# Substitutions in a minibinder against a bacterial HEPN domain-containing protein

Target sequence: MNKNELEHLAAIRIKEAEILLATDCYQGAYYLAGYALECTLKACIAKHVKEFDFPNKQLANDSYTHNLNKLLITAGLKQKLTEQENLSSDVKLNWAVVNRWSEESRYECTIGEQEAYDLFNAITDNESGILPWLKNYL

Starting binder sequence: MLERVLREHAREVVEAFERDGEEEVRERVRREISLAPLRVDGDIYVRFRAYQRGDRVLPLMRILRDDSLVIIYFPSLRAAYEFAKRVVALQ

The two are predicted to dock like this:
């Protein structure tokens, strides 16, 4: 998938996660919110490939992970996140919440209401959410 | 020190409830999703937050020390207040 398709997919997943929260489907909401952030990080990585105009096999291999911190490093954004965390302690706390997410959460049956809302807000909060911050790098 | 940061933060939650009452604290959560200001000491971060869902409030406390995150979920604002009182009372 290219950058634009990944951005579009991320937006769809956030909307679906919000609906699932509103209808008490907390495991689904939790999974899709984290997946939306994964898609956004992959879009940031896809921007790198476009800017250099040639494929990089190591970069392509590193993009296959579902680990959000590995994707952040691959996108070249780790130091940028550290800088933002120094400006906003809420960003640091939100990243800590987000960084606990993995794709394996699709097998998790015990995600509760508060955990799902906490992740969703850590991702989407307008002032300290990880997703609005990431959009600056798309 | 974690214990000092926790006590200082918990004291602000207690004071908000005792000064303003539960209804005003609930109204603040609607506007700011905070029960008290974030407290930071070195690599320690402590934050009481709450999320509004309909008529319910979903309070939680985040404790981050280095890379270790602990989150405590409370069943109600009253429960969060009672917990904060116990933390303030610790020596």
């Amino acid at each position: 998938m290219n950058k634009n398709e990944l951005e579009h997919l991320a937006a769809i997943r956030i909307k679906e996660a919000e609906i699932l929260l509103a209808t008490d489907c907390y495991q689904g909401a939790y999974y899709l919110a984290g997946y939306a952030l994964e898609c956004t990080l992959k879009a940031c990585i896809a921007k790198h490939v476009k800017e250099f105009d040639f494929p990089n096999k190591q970069l392509a291999n590193d993009s296959y992970t579902h680990n959000l911190n590995k994707l952040l490093i691959t996108a070249g954004l780790k130091q940028k996140l550290t800088e933002q965390e120094n400006l906003s302690s809420d960003v640091k706390l939100n990243w800590a919440v987000v960084n606990r997410w993995s794709e394996e959460s699709r097998y998790e049956c015990t995600i509760g209401e508060q955990e799902a809302y906490d992740l969703f807000n850590a991702i989407t909060d307008n002032e300290s959410g990880i997703l609005p911050w990431l959009k600056n790098y798309l | 020190m974690l214990e000092r940061v926790l006590r200082e933060h918990a004291r602000e939650v207690v004071e908000a409830f005792e000064r303003d009452g539960e209804e005003e604290v609930r109204e603040r959560v609607r506007r700011e999703i905070s029960l008290a200001p974030l407290r930071v000491d070195g690599d320690i971060y402590v934050r009481f937050r709450a999320y509004q869902r309909g008529d319910r409030v979903l309070p939680l406390m985040r404790i981050l020390r280095d890379d270790s995150l602990v989150i405590i979920y409370f069943p109600s604002l009253r429960a969060a207040y009672e917990f904060a009182k116990r933390v303030v009372a610790l020596q």

All structures and effects described here come from computation, and none has been measured in an experiment.

## Strand 3, the loop at position 33 and outlying sites

Swapping in L58->H leaves a weaker predicted binder than the starting sequence, which remains the template, the best design so far. On binder strand 3, leucine rests against target E113, Q114 and Y117. Histidine adds a hydrogen bond to E113 but gives up Q114, and neighboring binder P59 loses its backbone hydrogen bond to that residue. The new polar contact apparently does not repay the looser fit.

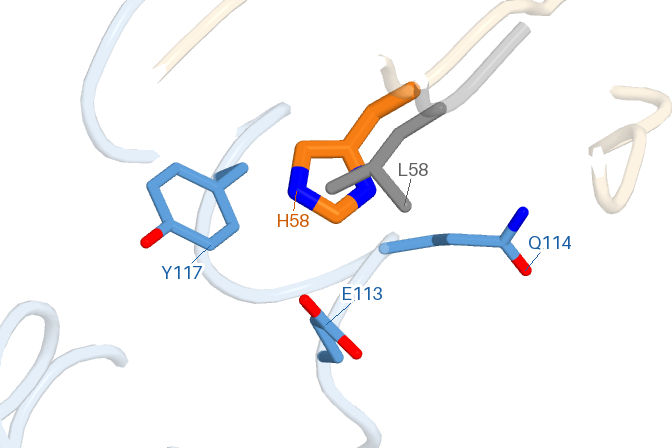
L58->H beside target E113, Q114 and Y117, with the old side chain gray, the new one orange and target residues blue. Here and below, any dashes link polar atoms that lie close in one sampled model; a bond that most other predictions lack is treated as absent in the text.

Together, A16->R and I33->H bring a predicted gain in complex formation, and both enter the template. Binder position 16, in helix 1, has no lasting contact with the target before or after. Loop position 33 goes from grazing target D125 to grazing target N121. These faint contacts do not explain the gain, and neither substitution can be credited alone.

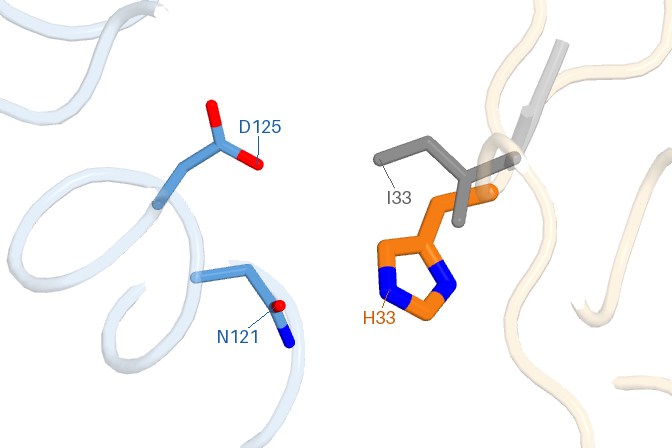
I33->H with target N121 and D125.

The design carrying Q52->M is predicted to outperform the template and replaces it. Neither side chain at this strand 2 position engages the target. Elsewhere, binder H33 and R49 gain hydrogen bonds to target N121 and binder L58 gains contact with target Y117, while binder R53 releases target Y26 and E113. The benefit is presumably indirect.

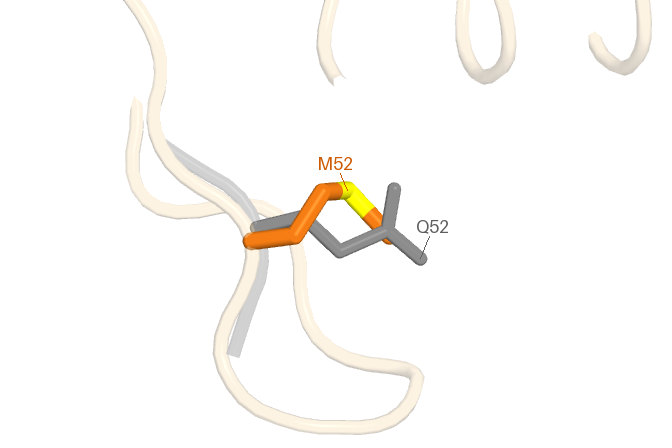
Q52->M, with no target residue near enough to draw.

Introducing L58->G makes the modelled binding far weaker. Glycine has no side chain to lay against target E113 and Y117 and only brushes Q114. Binder L60 also loses Q114, and both hydrogen bonds to target N121 disappear. The leucine seems to support the surrounding interface as well as its own patch.

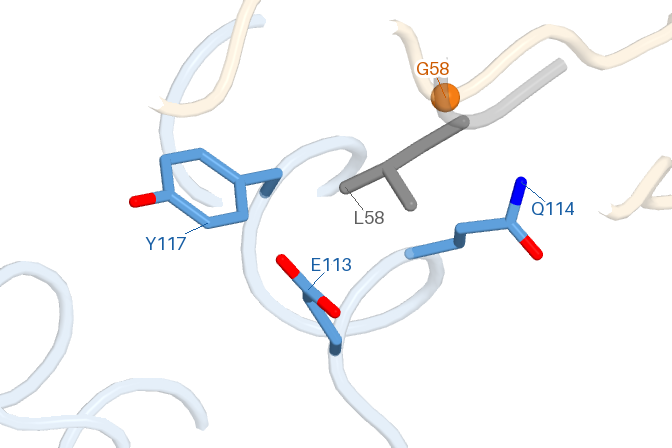
L58->G with target E113, Q114 and Y117.

## Across the face of the sheet

For Y45->K with Y73->I, the computed effect on complex formation is about nil, and the template stands. On binder strand 2, lysine meets target S89, K92 and L93 as tyrosine does, plausibly through its long hydrocarbon stem. On strand 4, isoleucine keeps target Q114 and E115. Both positions may manage without a ring, although opposing effects could be cancelling.

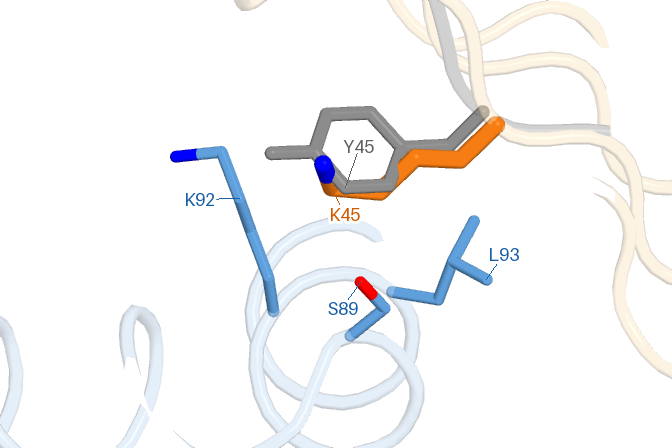
Y45->K with target S89, K92 and L93.

With L58->Y, the binder falls far short of the template in predicted binding. Like histidine, tyrosine forms a hydrogen bond to target E113 and stays against Y117 but loses Q114. New polar contacts appear elsewhere, while both bonds to target N121 break. All three replacements reduce contact with Q114, suggesting that this site suits leucine's size and branched shape.

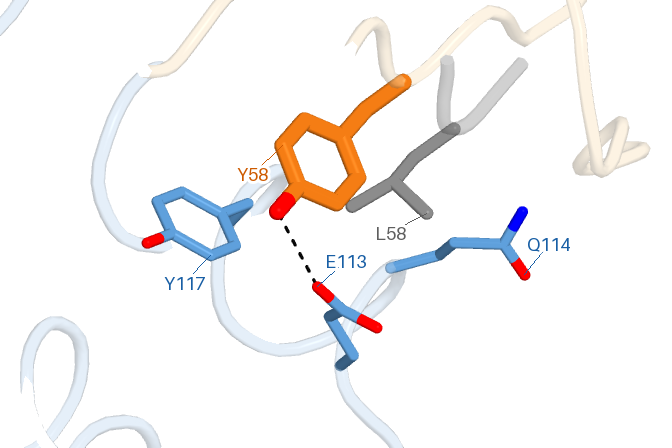
L58->Y with target E113, Q114 and Y117.

Swapping in V40->G gives a binder predicted to be about as good, and the template keeps valine. This strand 1 residue only skims target S89, so glycine probably has little to lose at the interface.

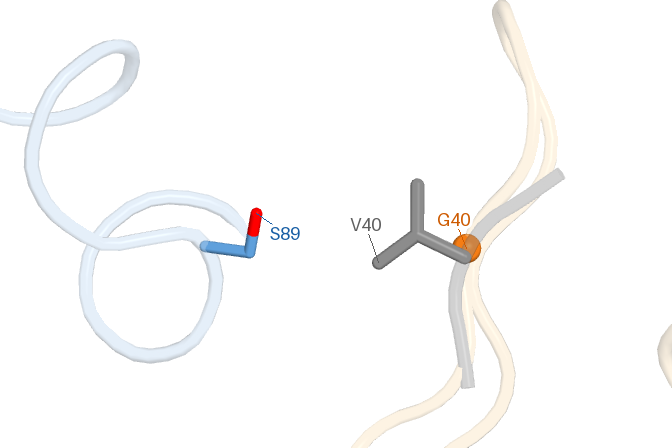
V40->G with target S89.

The modelled consequence of L60->R is a loss in binding. On strand 3, leucine lies against target Q114 and D118. Arginine keeps D118 and adds a salt bridge to it, but leaves Q114, and the binder's hydrogen bonds to target N121 vanish. Binder R62 already pairs with D118, so another positive charge may add too little to cover these losses.

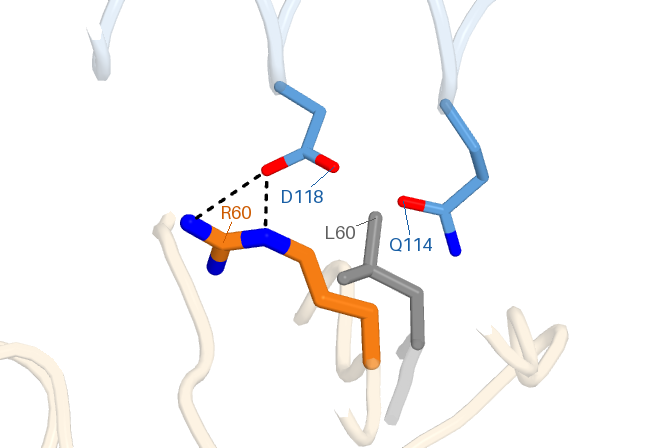
L60->R with target Q114 and D118.

The design carrying Y73->W underperforms the template by a wide margin in predicted binding. Tryptophan touches target Q114 and E115 just as tyrosine does, so the contacts do not explain the drop. Since the smaller isoleucine is tolerated alongside Y45->K, excess bulk is one possibility.

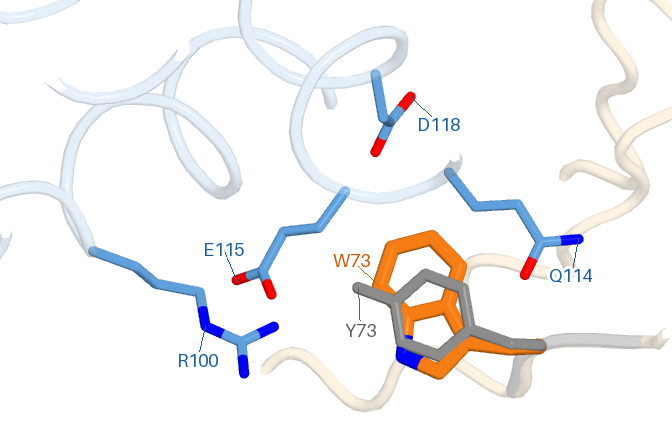
Y73->W with target R100, Q114, E115 and D118.

## The loops and strand 2, facing target N121 and S89 to L93

Putting in H33->D leaves a far weaker predicted binder. The loop histidine forms a hydrogen bond to target N121, whereas aspartate finds no stable partner. Binder Y51 also loses target Y117, and binder L60 loses target Q114. A negative charge may be unwelcome near the target's acidic D118 and D125.

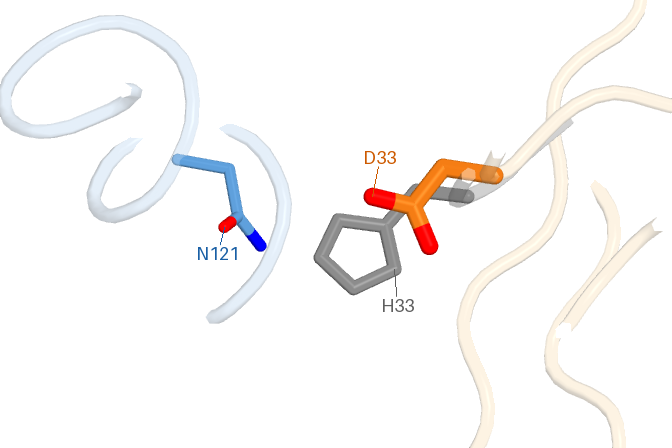
H33->D with target N121.

Y45->H comes with a computed loss in complex formation. Histidine stays against target K92 and L93 and trades packing against S89 for a hydrogen bond. Binder L38 loses target L93, but that also happens in the neutral design containing K45. The short, polar ring may cover this patch less well than tyrosine or a long lysine.

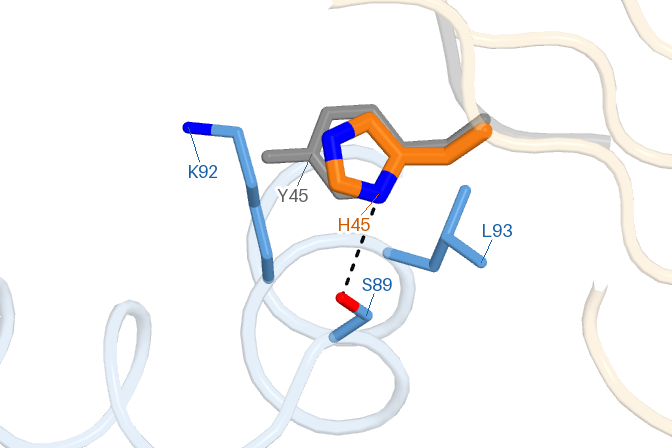
Y45->H with target S89, K92 and L93.

With L38->T, the binder surpasses the template in predicted binding, and the substitution is carried forward. Leucine in this loop leans on target S89, D90 and L93. Threonine keeps L93 and forms a hydrogen bond to D90, while binder R49 gains a salt bridge to target D118. A side chain with both a hydroxyl and a methyl group seems well suited to a spot where an acid adjoins a leucine.

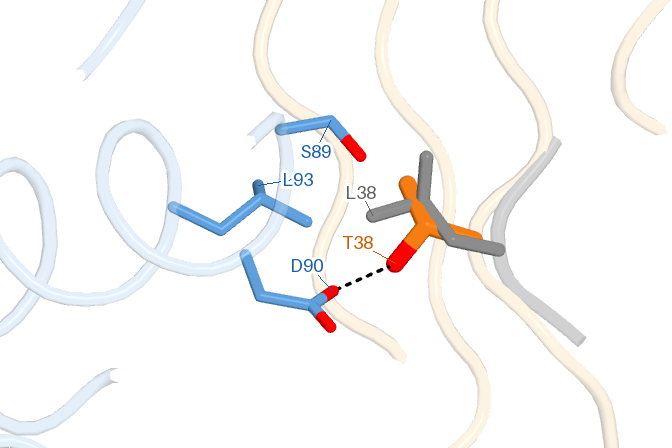
L38->T with target S89, D90 and L93.

## The backbone of strands 3 and 4

Swapping in I71->P weakens the predicted binding. Both residues contact target R100, and binder L69 even gains a backbone hydrogen bond to it, though binder L60 loses target Q114. Proline lacks an amide hydrogen and restricts the backbone, so it may distort strand 4.

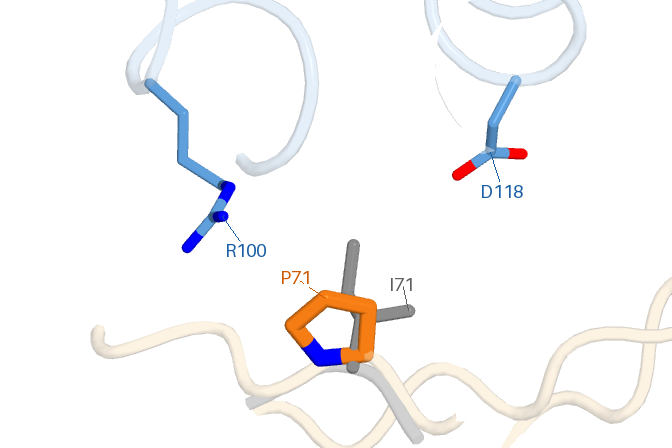
I71->P with target R100 and D118.

P59->T makes essentially no difference to modelled complex formation and is not kept. This strand 3 residue bonds to target Q114 through its backbone, and threonine preserves that hydrogen bond, which probably explains the tolerance.

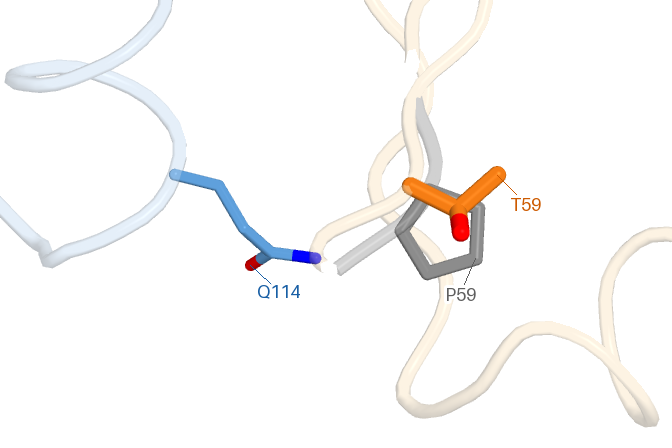
P59->T with target Q114.

The design carrying F74->Y roughly matches the template in predicted binding, so phenylalanine stays. Here on strand 4, the link to target Q114 is again a backbone hydrogen bond. It persists, and the added hydroxyl finds no target partner.

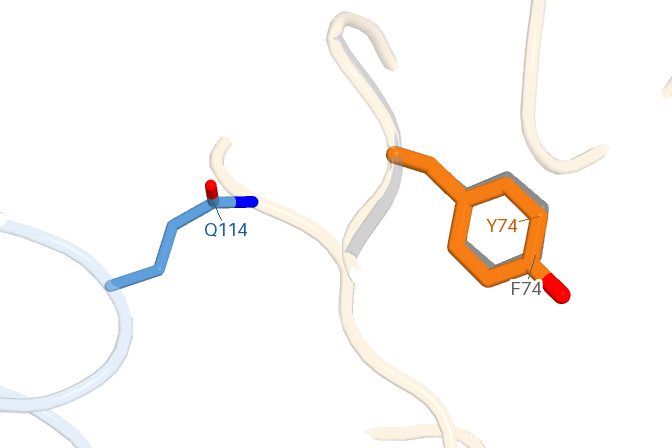
F74->Y with target Q114.

## Around target D90 and L93

Introducing P37->I leaves the binder far weaker in the prediction. Neither residue makes lasting contact with the target, yet binder T38 loses both target D90 and L93, and binder H33 loses its hydrogen bond to target N121. Proline's rigidity likely holds the loop in a shape that presents those two side chains.

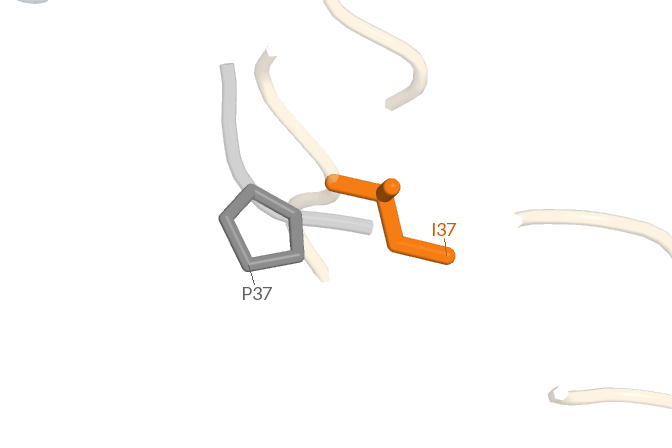
P37->I, with no target residue near enough to draw.

For R47->A, computed binding is about unchanged, and the template keeps arginine. Alanine on strand 2 gives up the salt bridge to target D90 and only grazes L93, while binder R49 loses its bridge to target D118. These charge pairs apparently contribute little, perhaps because water competes for them and binder T38 already serves D90.

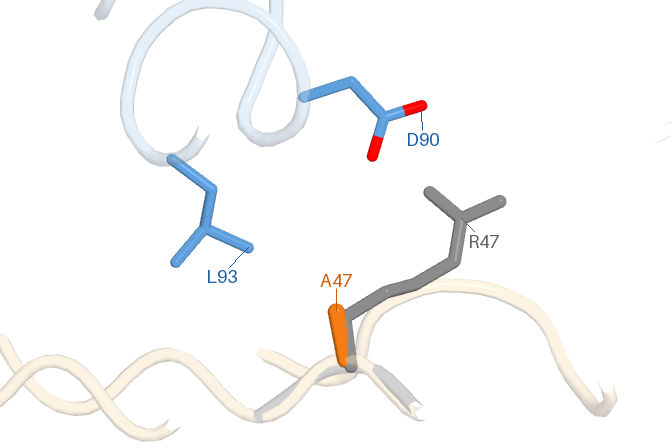
R47->A with target D90 and L93.

With both T38->L and L64->V, the binder trails far behind the template in predicted binding. Restoring leucine at 38 removes the hydrogen bond to target D90. On strand 3, L64 spans target K92, L93 and A96, whereas the shorter valine reaches only L93, and binder R62 loses its own contact with L93. The reversal at 38 undoes an earlier gain and probably accounts for some of the drop, but the share due to valine is not isolated.

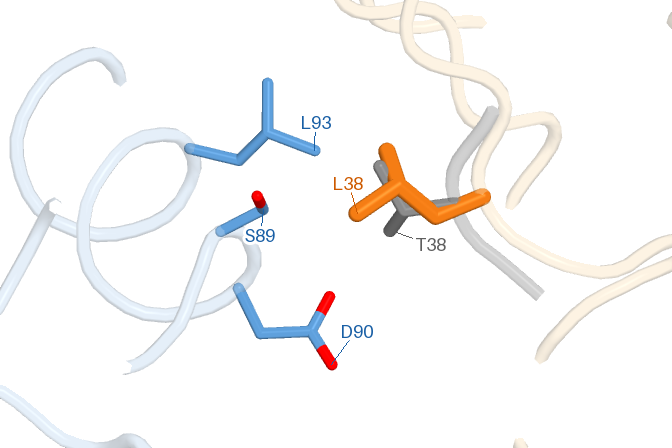
T38->L with target S89, D90 and L93.

## The whole interface

The best design carries A16->R, I33->H, L38->T and Q52->M. It is predicted to bind far better than the starting sequence, and its interface is modelled with confidence.

Final binder sequence: MLERVLREHAREVVERFERDGEEEVRERVRREHSLAPTRVDGDIYVRFRAYMRGDRVLPLMRILRDDSLVIIYFPSLRAAYEFAKRVVALQ

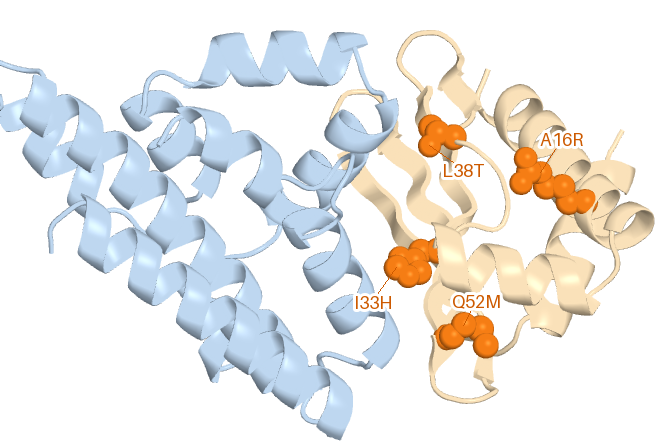
The final complex, with the target pale blue, the binder pale orange and the side chains that differ from the start as orange spheres.

The predictions favor a sheet that covers two target patches with well-fitted side chains. Against target E113 to D118, they prefer leucine at binder positions 58 and 60 and tyrosine over tryptophan at 73. Binder positions 59 and 74 hold target Q114 through the backbone and accept the substitutions tried. Against target S89 to R100, they favor threonine at binder position 38, tyrosine or possibly lysine at 45, isoleucine over proline at 71 and, less certainly, leucine at 64.

In the binder's loops, they favor histidine at 33 facing target N121 and proline at 37, while methionine at 52 on strand 2 helps without direct contact. Binder Y51, R53, R56, R62, D67 and L69 also take part in the final interface, but their importance is untested, and the salt bridge from binder R47 appears dispensable.

The predictions disfavor glycine or the rings tried at 58, aspartate at 33, proline at 71 and isoleucine in place of proline at 37. They also disfavor trading packing for a new polar contact at 45, 58 or 60, although a similar exchange pays off with threonine at 38.